A minibinder against a phage tail assembly protein

The binder covered a surface made of helices, exposed loops and the edge of a strand on a phage tail assembly protein from Paenibacillaceae. It was a minibinder of 66 residues, and it met that surface with two helices.

Target sequence: MEMQSNEMASNQEKAEKQVAEDTVYRLSTPIQFDGETITELDLRFDDLTGKDLILCAKQARRIDPQEIHPGRALSLSYQIAVAAKAAGVTPELFDKLKADDFTIVTQMAENFLLRRG

Starting binder: QSLLERLHERYDRQFEPLLDELRREAASGGEGAERAAKALKILQARQQRTREFYRELIRRERAAQQ

Folding the sequences together gives this model.
């Protein structure tokens, strides 16, 4: 009984870890943020709701109130807010990303927002 | 210079620090140069798409005023 329960729990952990790794972006350059070393971001874009995206619009105005963009999906500050929300981090973490990591992660947010299939 | 042209120029300028950093890293010959070159291509493509979008908006506005 207990051995079968432990085996089922172990299989669930493997499946959950496998799903998490499918959404994980590993930084090319680890960063320091809030006293911790950040080596990766778990970018769970598919878990975001419409309410999340509406709140990200408010965050984008806080990130760069002066930004001018041709559409929200192409807004750099909105892409930052969406990627941060997907990763469960604050947008301020993006100030610490090296330019290559920053560019790639905000491109992932843009692709999600444009729904390129 | 029109309002749309000024807005386009402000939008485009926000990419300049990122472009500069990626260009320096790509030219460095260091271990990160290849990653920076790939990211530079991505950012340049984003910038070109946005420029084309703004040009189309400006063209449509001018045509509508005639």
């Amino acid at each position: 009984m207990e051995m079968q329960s432990n085996e089922m729990a172990s299989n669930q952990e493997k499946a959950e870890k496998q799903v998490a790794e499918d959404t994980v972006y590993r930084l090319s350059t680890p960063i320091q943020f809030d006293g911790e070393t950040i080596t990766e971001l778990d970018l769970r874009f598919d878990d975001l709701t419409g309410k999340d995206l509406i709140l990200c619009a408010k965050q984008a105005r806080r990130i760069d109130p002066q930004e001018i963009h041709p559409g929200r999906a192409l807004s750099l500050s909105y892409q930052i807010a969406v990627a941060a929300k997907a990763a469960g981090v604050t947008p301020e973490l993006f100030d610490k990303l090296k330019a290559d990591d920053f560019t790639i992660v905000t491109q992932m947010a843009e692709n999600f927002l444009l729904r390129r299939g | 210079q029109s309002l749309l042209e000024r807005l386009h120029e402000r939008y485009d300028r926000q990419f300049e620090p990122l472009l500069d950093e990626l260009r320096r890293e790509a030219a460095s010959g260091g271990e990160g140069a290849e990653r920076a070159a790939k990211a530079l291509k991505i950012l340049q493509a984003r910038q070109q798409r946005t420029r084309e979008f703004y040009r189309e908006l400006i063209r449509r506005e001018r045509a509508a005023q005639q």

All structures and binding effects described here were computed, and none was measured. Each variant was made from the best design so far, the parent, and compared with it.

Variant 1. Q14N+L22I altered the binder's first helix, where Q14 lay against target L76, and L22 against target A99 and D100. The variant was predicted to bind more weakly than the parent. No reliable complex emerged, so a shorter reach at 14 and branching near the backbone at 22 remained only possible causes.

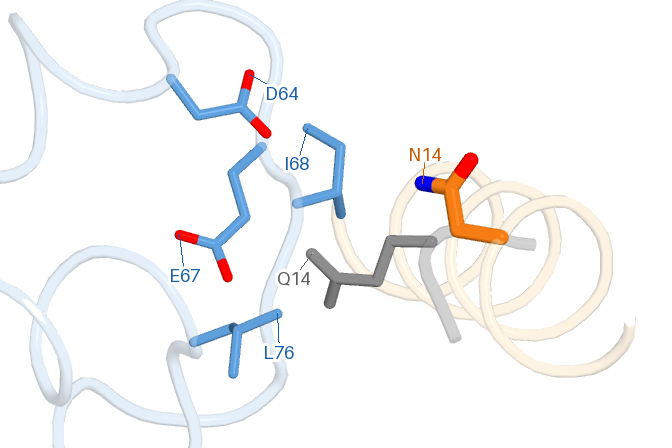
Q14N, overlaid on the parent's pose near target D64, E67, I68 and L76, with the old side chain gray, the new one orange and target residues blue. Each close-up shows one of several predicted models, with close polar atoms joined by dashes; the discussion ignores those that don't recur across predictions.

Variant 2. A39P+R49Y moved to the second helix. Binder A39 sat against target D100 and T103, while R49 formed a salt bridge with target E110. In the prediction, this was an affinity-reducing change, with no trustworthy placement. Proline disrupts helices and tyrosine lacks arginine's charge, so either could have been responsible.

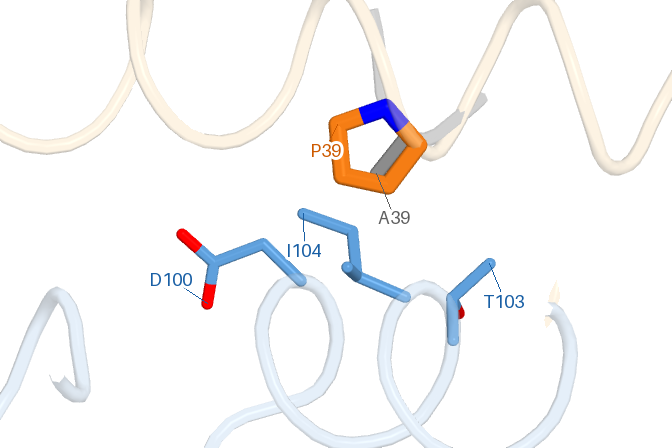
A39P, overlaid on the parent's pose, with target D100, T103 and I104.

Variant 3. A39L+F53L replaced the same alanine and the binder phenylalanine resting on target P70. Owing to the pair, the modelled complex weakened, and its arrangement became uncertain. Leucine may have been too bulky for the space at 39.

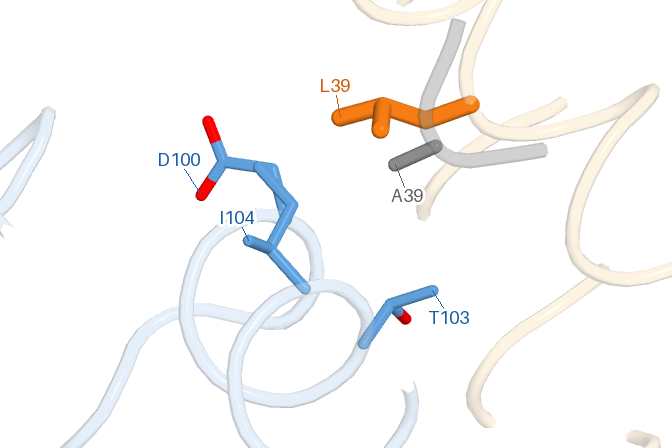
A39L beside target D100, T103 and I104.

Variant 4. L7G+R10Y changed two binder residues that both leaned on target I68. The variant was expected to bind much more strongly than the parent. G7 only grazed I68, and Y10 lay along target Q66 and E67. Binder L43 gained contact with target T103 and R46 settled against T106, while T50 left P70. Less bulk beside a new aromatic ring may have seated the loop better, though neither replacement was tested alone. This became the parent.

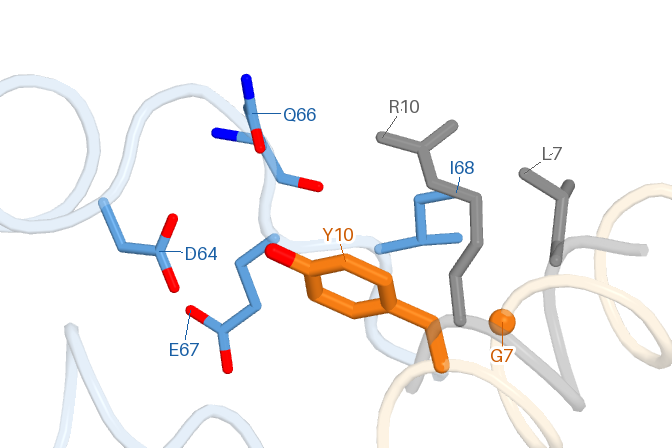
L7G+R10Y with target D64, Q66, E67 and I68.

Variant 5. In R6L+A39N, binder R6 had only brushed target I68, whereas A39 nestled against D100, T103 and I104. The change was computed to reduce affinity sharply, and no dependable binding mode was found. Since R6 touched so little, crowding by asparagine at 39 seemed the likelier explanation.

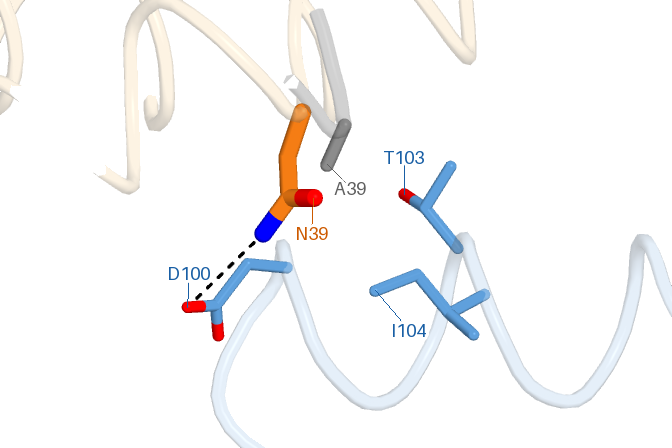
A39N among target D100, T103 and I104.

Variant 6. G7L+Y54F restored leucine where binder G7 skimmed target I68, and removed the hydroxyl from Y54, which lay on target P70. With these replacements, the predicted complex weakened greatly and could not be positioned with confidence. Renewed bulk at 7 or the missing hydroxyl might have mattered, but the contacts did not say which.

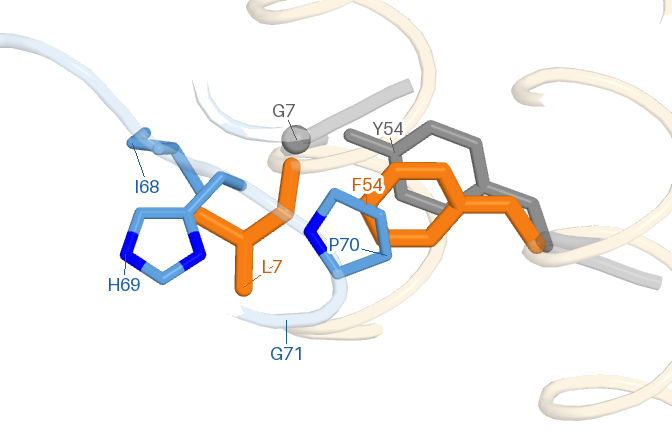
G7L+Y54F, overlaid on the parent's pose, with target I68, H69, P70 and G71.

Variant 7. R35Y+L43H replaced a well-connected arginine. Binder R35 hydrogen-bonded to the backbone of target R26, touched S28, D100 and I104, and formed a salt bridge with D101; binder L43 rested on T103. Predicted binding was far weaker than the parent's. Y35 scarcely reached D100, although H43 kept the T103 contact and added a hydrogen bond to it. That bond probably could not make up for losing the arginine's network.

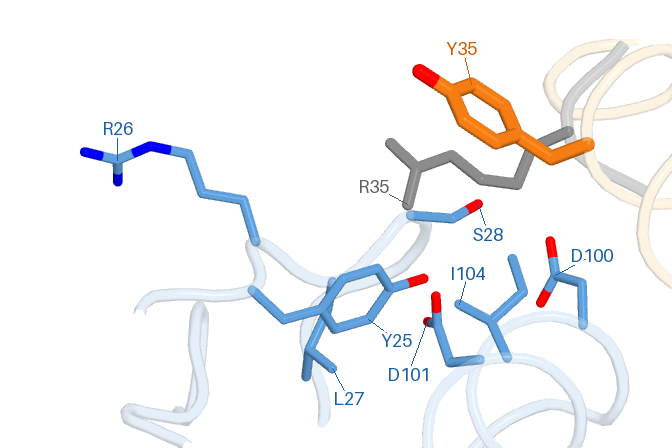
R35Y with target R26, S28, D100, D101 and I104.

Variant 8. G7L+E21L put leucines at binder G7, at the fringe of target I68, and E21, which touched target A99. This was an affinity-reducing change in the model. L7 contacted I68 and H69, and L21 stayed on A99. Binder Y10 gained a hydrogen bond to target E67 and R35 a salt bridge to D100, but Y11 lost its bond to the L74 backbone and Y54 left P70. Leucine at 7 may have displaced the loop from its other partners.

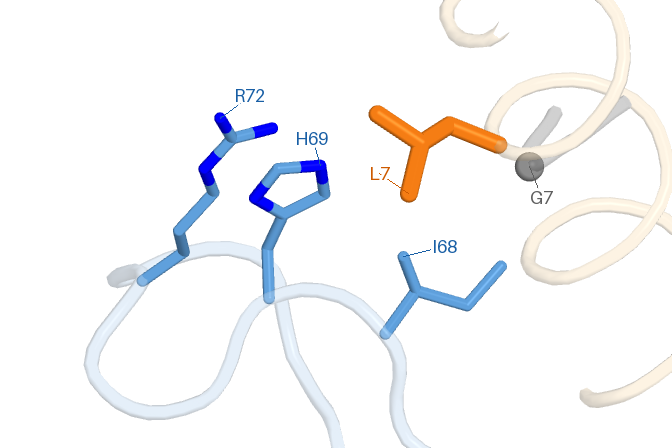
G7L next to target I68, H69 and R72.

Variant 9. R35A+L43M again changed the binder arginine that linked target R26 and D101, along with the leucine on T103. Owing to these replacements, the computed complex weakened severely, leaving no credible pose. Alanine, like tyrosine, could not supply the positive charge, which suggested a need for arginine, although position 43 had changed both times.

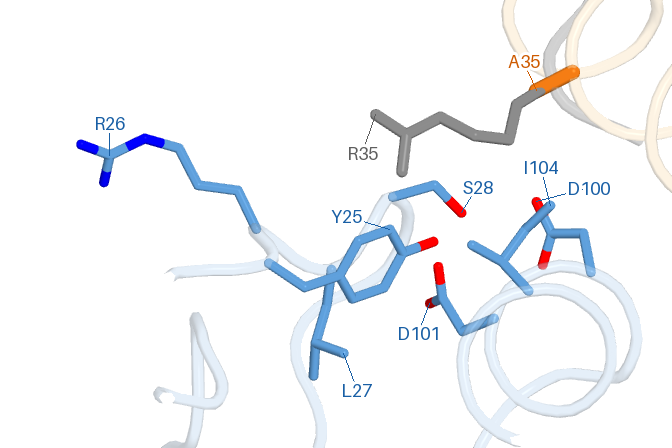
R35A with target R26, S28, D100, D101 and I104.

Variant 10. E21Y+R46L replaced binder E21, against target A99, and R46, which hydrogen-bonded to target Q79 and T106, lay along T106 and Q107, and paired with E110. Much weaker binding than the parent's was predicted, with no convincing complex. Leucine offers neither charge nor side-chain hydrogen bonds, so it was probably a poor match for this polar patch.

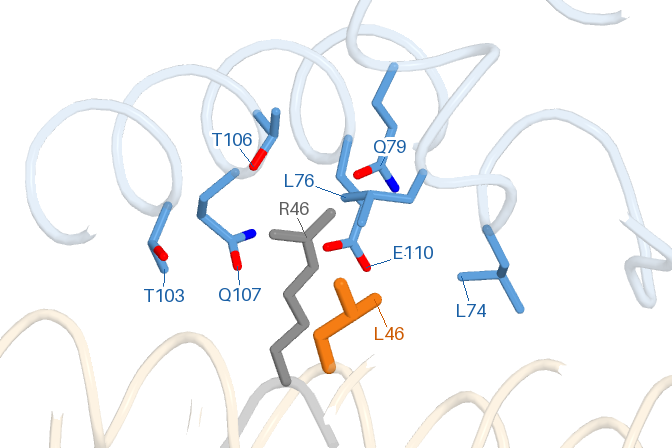
R46L facing target Q79, T106, Q107 and E110.

Variant 11. Y11W+R46S changed that arginine together with binder Y11, which hydrogen-bonded to the backbone of target L74 and touched L74 and L76. The modelled effect was a large loss of affinity. S46 hydrogen-bonded to Q107 and E110, but the salt bridge was gone, and W11 made only glancing contact with E67, L74 and L76. Polarity without arginine's reach and charge may have been insufficient, and the tryptophan may have added to the loss.

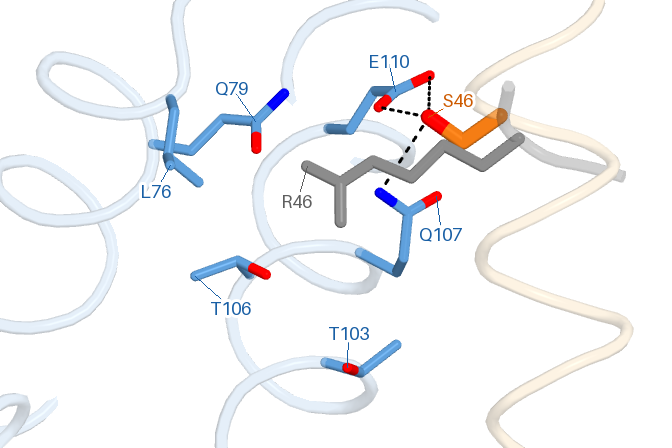
R46S facing target Q79, T106, Q107 and E110.

Variant 12. E21A+Y54W shrank the binder residue on target A99 and enlarged the ring on target P70. Owing to the pair, the predicted complex strengthened. A21 hardly touched A99, while W54 spread across I68, H69 and P70. Wider coverage of the loop may have helped, as may removing a negative charge near target D100. This became the parent.

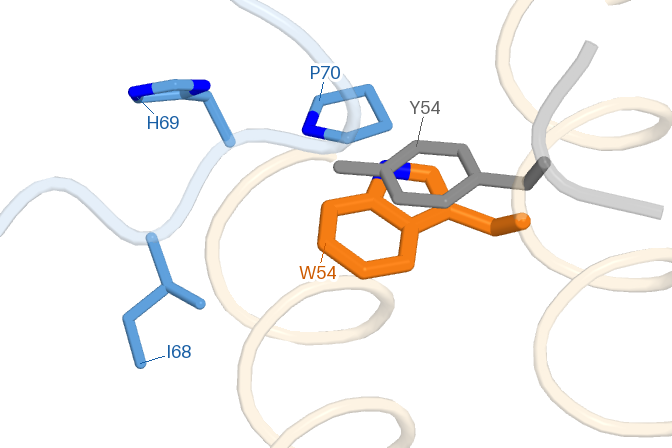
Y54W with target I68, H69 and P70.

Variant 13. A39T+L43F enlarged binder A39, then against target D100, and L43, against T103. The variant was expected to bind far more weakly than the parent, and its placement was unreliable. Every replacement at 39 had now accompanied a predicted loss, suggesting a tight fit, though each came with a second change.

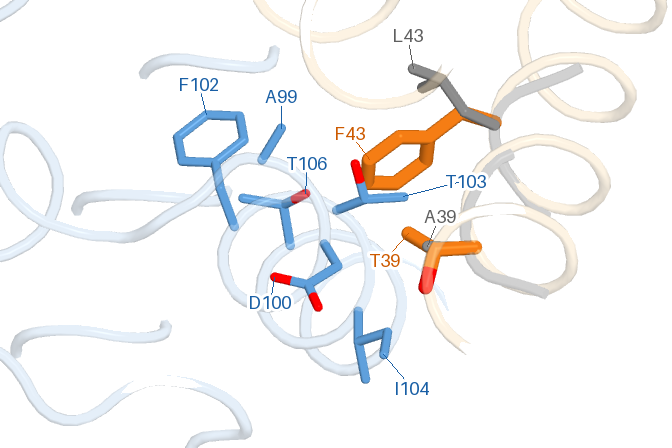
A39T+L43F, overlaid on the parent's pose, with target D100, F102, T103 and I104.

Variant 14. L22Q+L43E put polar groups in place of the binder leucines on target A99 and D100, and on T103. By computation, the change reduced affinity greatly, and no well-defined complex was obtained. Lost hydrophobic contact was a plausible cause, as was added negative charge near an already acidic surface.

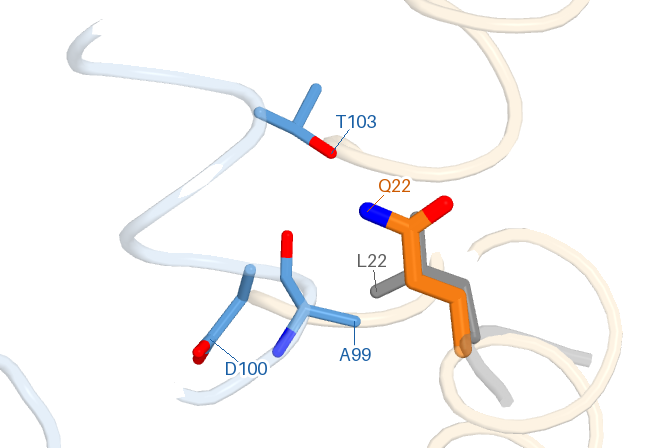
L22Q, overlaid on the parent's pose, with target A99, D100 and T103.

Variant 15. F53A+W54Y trimmed binder F53, which touched target P70 and L74, and returned tyrosine in place of W54, which covered I68, H69 and P70. With this pair, the modelled complex strengthened greatly. A53 still met P70, and Y54 lay against H69 and P70 while hydrogen-bonding to the I68 backbone. Binder Y10 gained target D64 and T50 regained P70; Y11 lost P70 and its bond to L74, and Q14 left L76. Since tyrosine had occupied 54 before without that bond, the smaller neighbour may have let the loop settle differently. This became the parent.

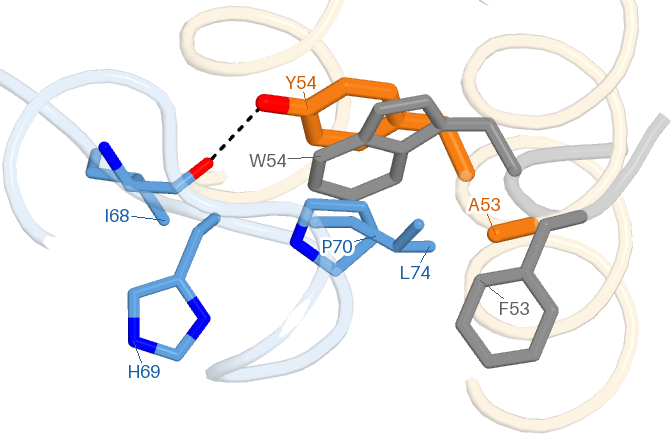
F53A+W54Y with target I68, H69, P70 and L74.

Variant 16. L18Y+I42Y replaced binder L18, on target A99 and F102, and I42, on target T103 and Q107. The variant was predicted to bind more weakly than the parent. Y18 kept the same partners and binder R46 lay closer against target E110, but Y42 only skimmed T103, I104 and Q107. The ring probably fitted that helix face less snugly than isoleucine.

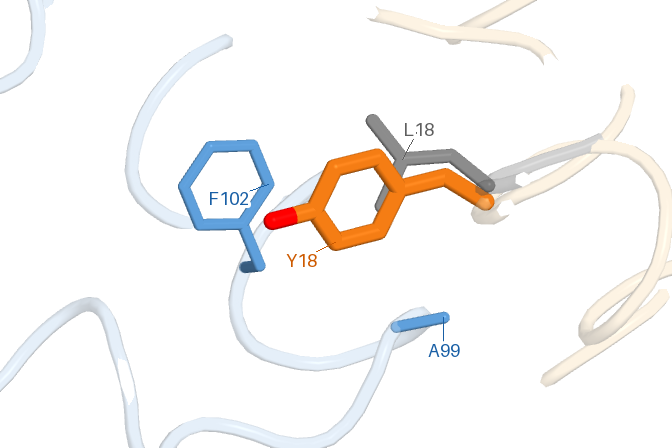
L18Y beside target A99 and F102.

The best design overall was variant 15, which carried L7G+R10Y+E21A+F53A relative to the start, with tyrosine back at 54. It had a confidently modelled interface and was predicted to bind far more strongly than the starting binder.

Final binder: QSLLERGHEYYDRQFEPLLDALRREAASGGEGAERAAKALKILQARQQRTREAYRELIRRERAAQQ

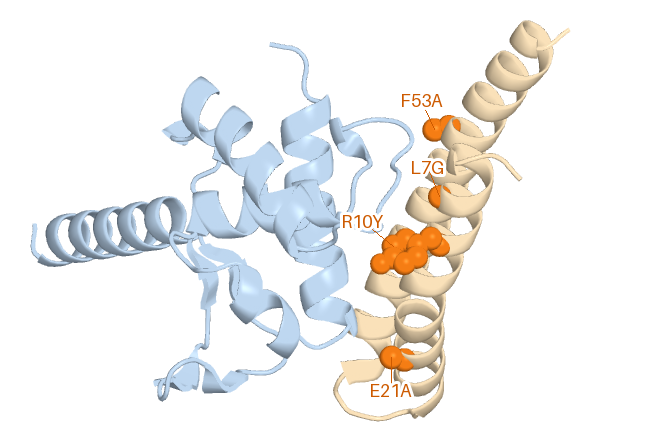
The whole final complex, with the target pale blue, the binder pale orange and side chains that differ from the start as orange spheres.

Because replacements always came in pairs, the preferences of single positions remained inferences. On the target's acidic, polar patches, the predictions favored long, positive side chains: binder R35 reaching Y25, the R26 backbone and D101, and R46 reaching T103, T106, Q107 and E110, with R49 also pairing with E110. Between them, along the target helix from A99 to Q107, they favored a small alanine at binder 39 surrounded by aliphatic L18, L22, I42 and L43.

At the target loop from D64 to P70, the predictions favored tyrosines at binder 10 and 54, whose side chains combined surface contact with hydrogen bonds to D64 and the I68 backbone. They also favored little bulk nearby, with glycine at 7 and alanine at 53. They argued against replacing R35 or R46, putting proline or anything larger than alanine at 39, restoring leucine at 7, or trading the central aliphatic residues for polar or aromatic ones.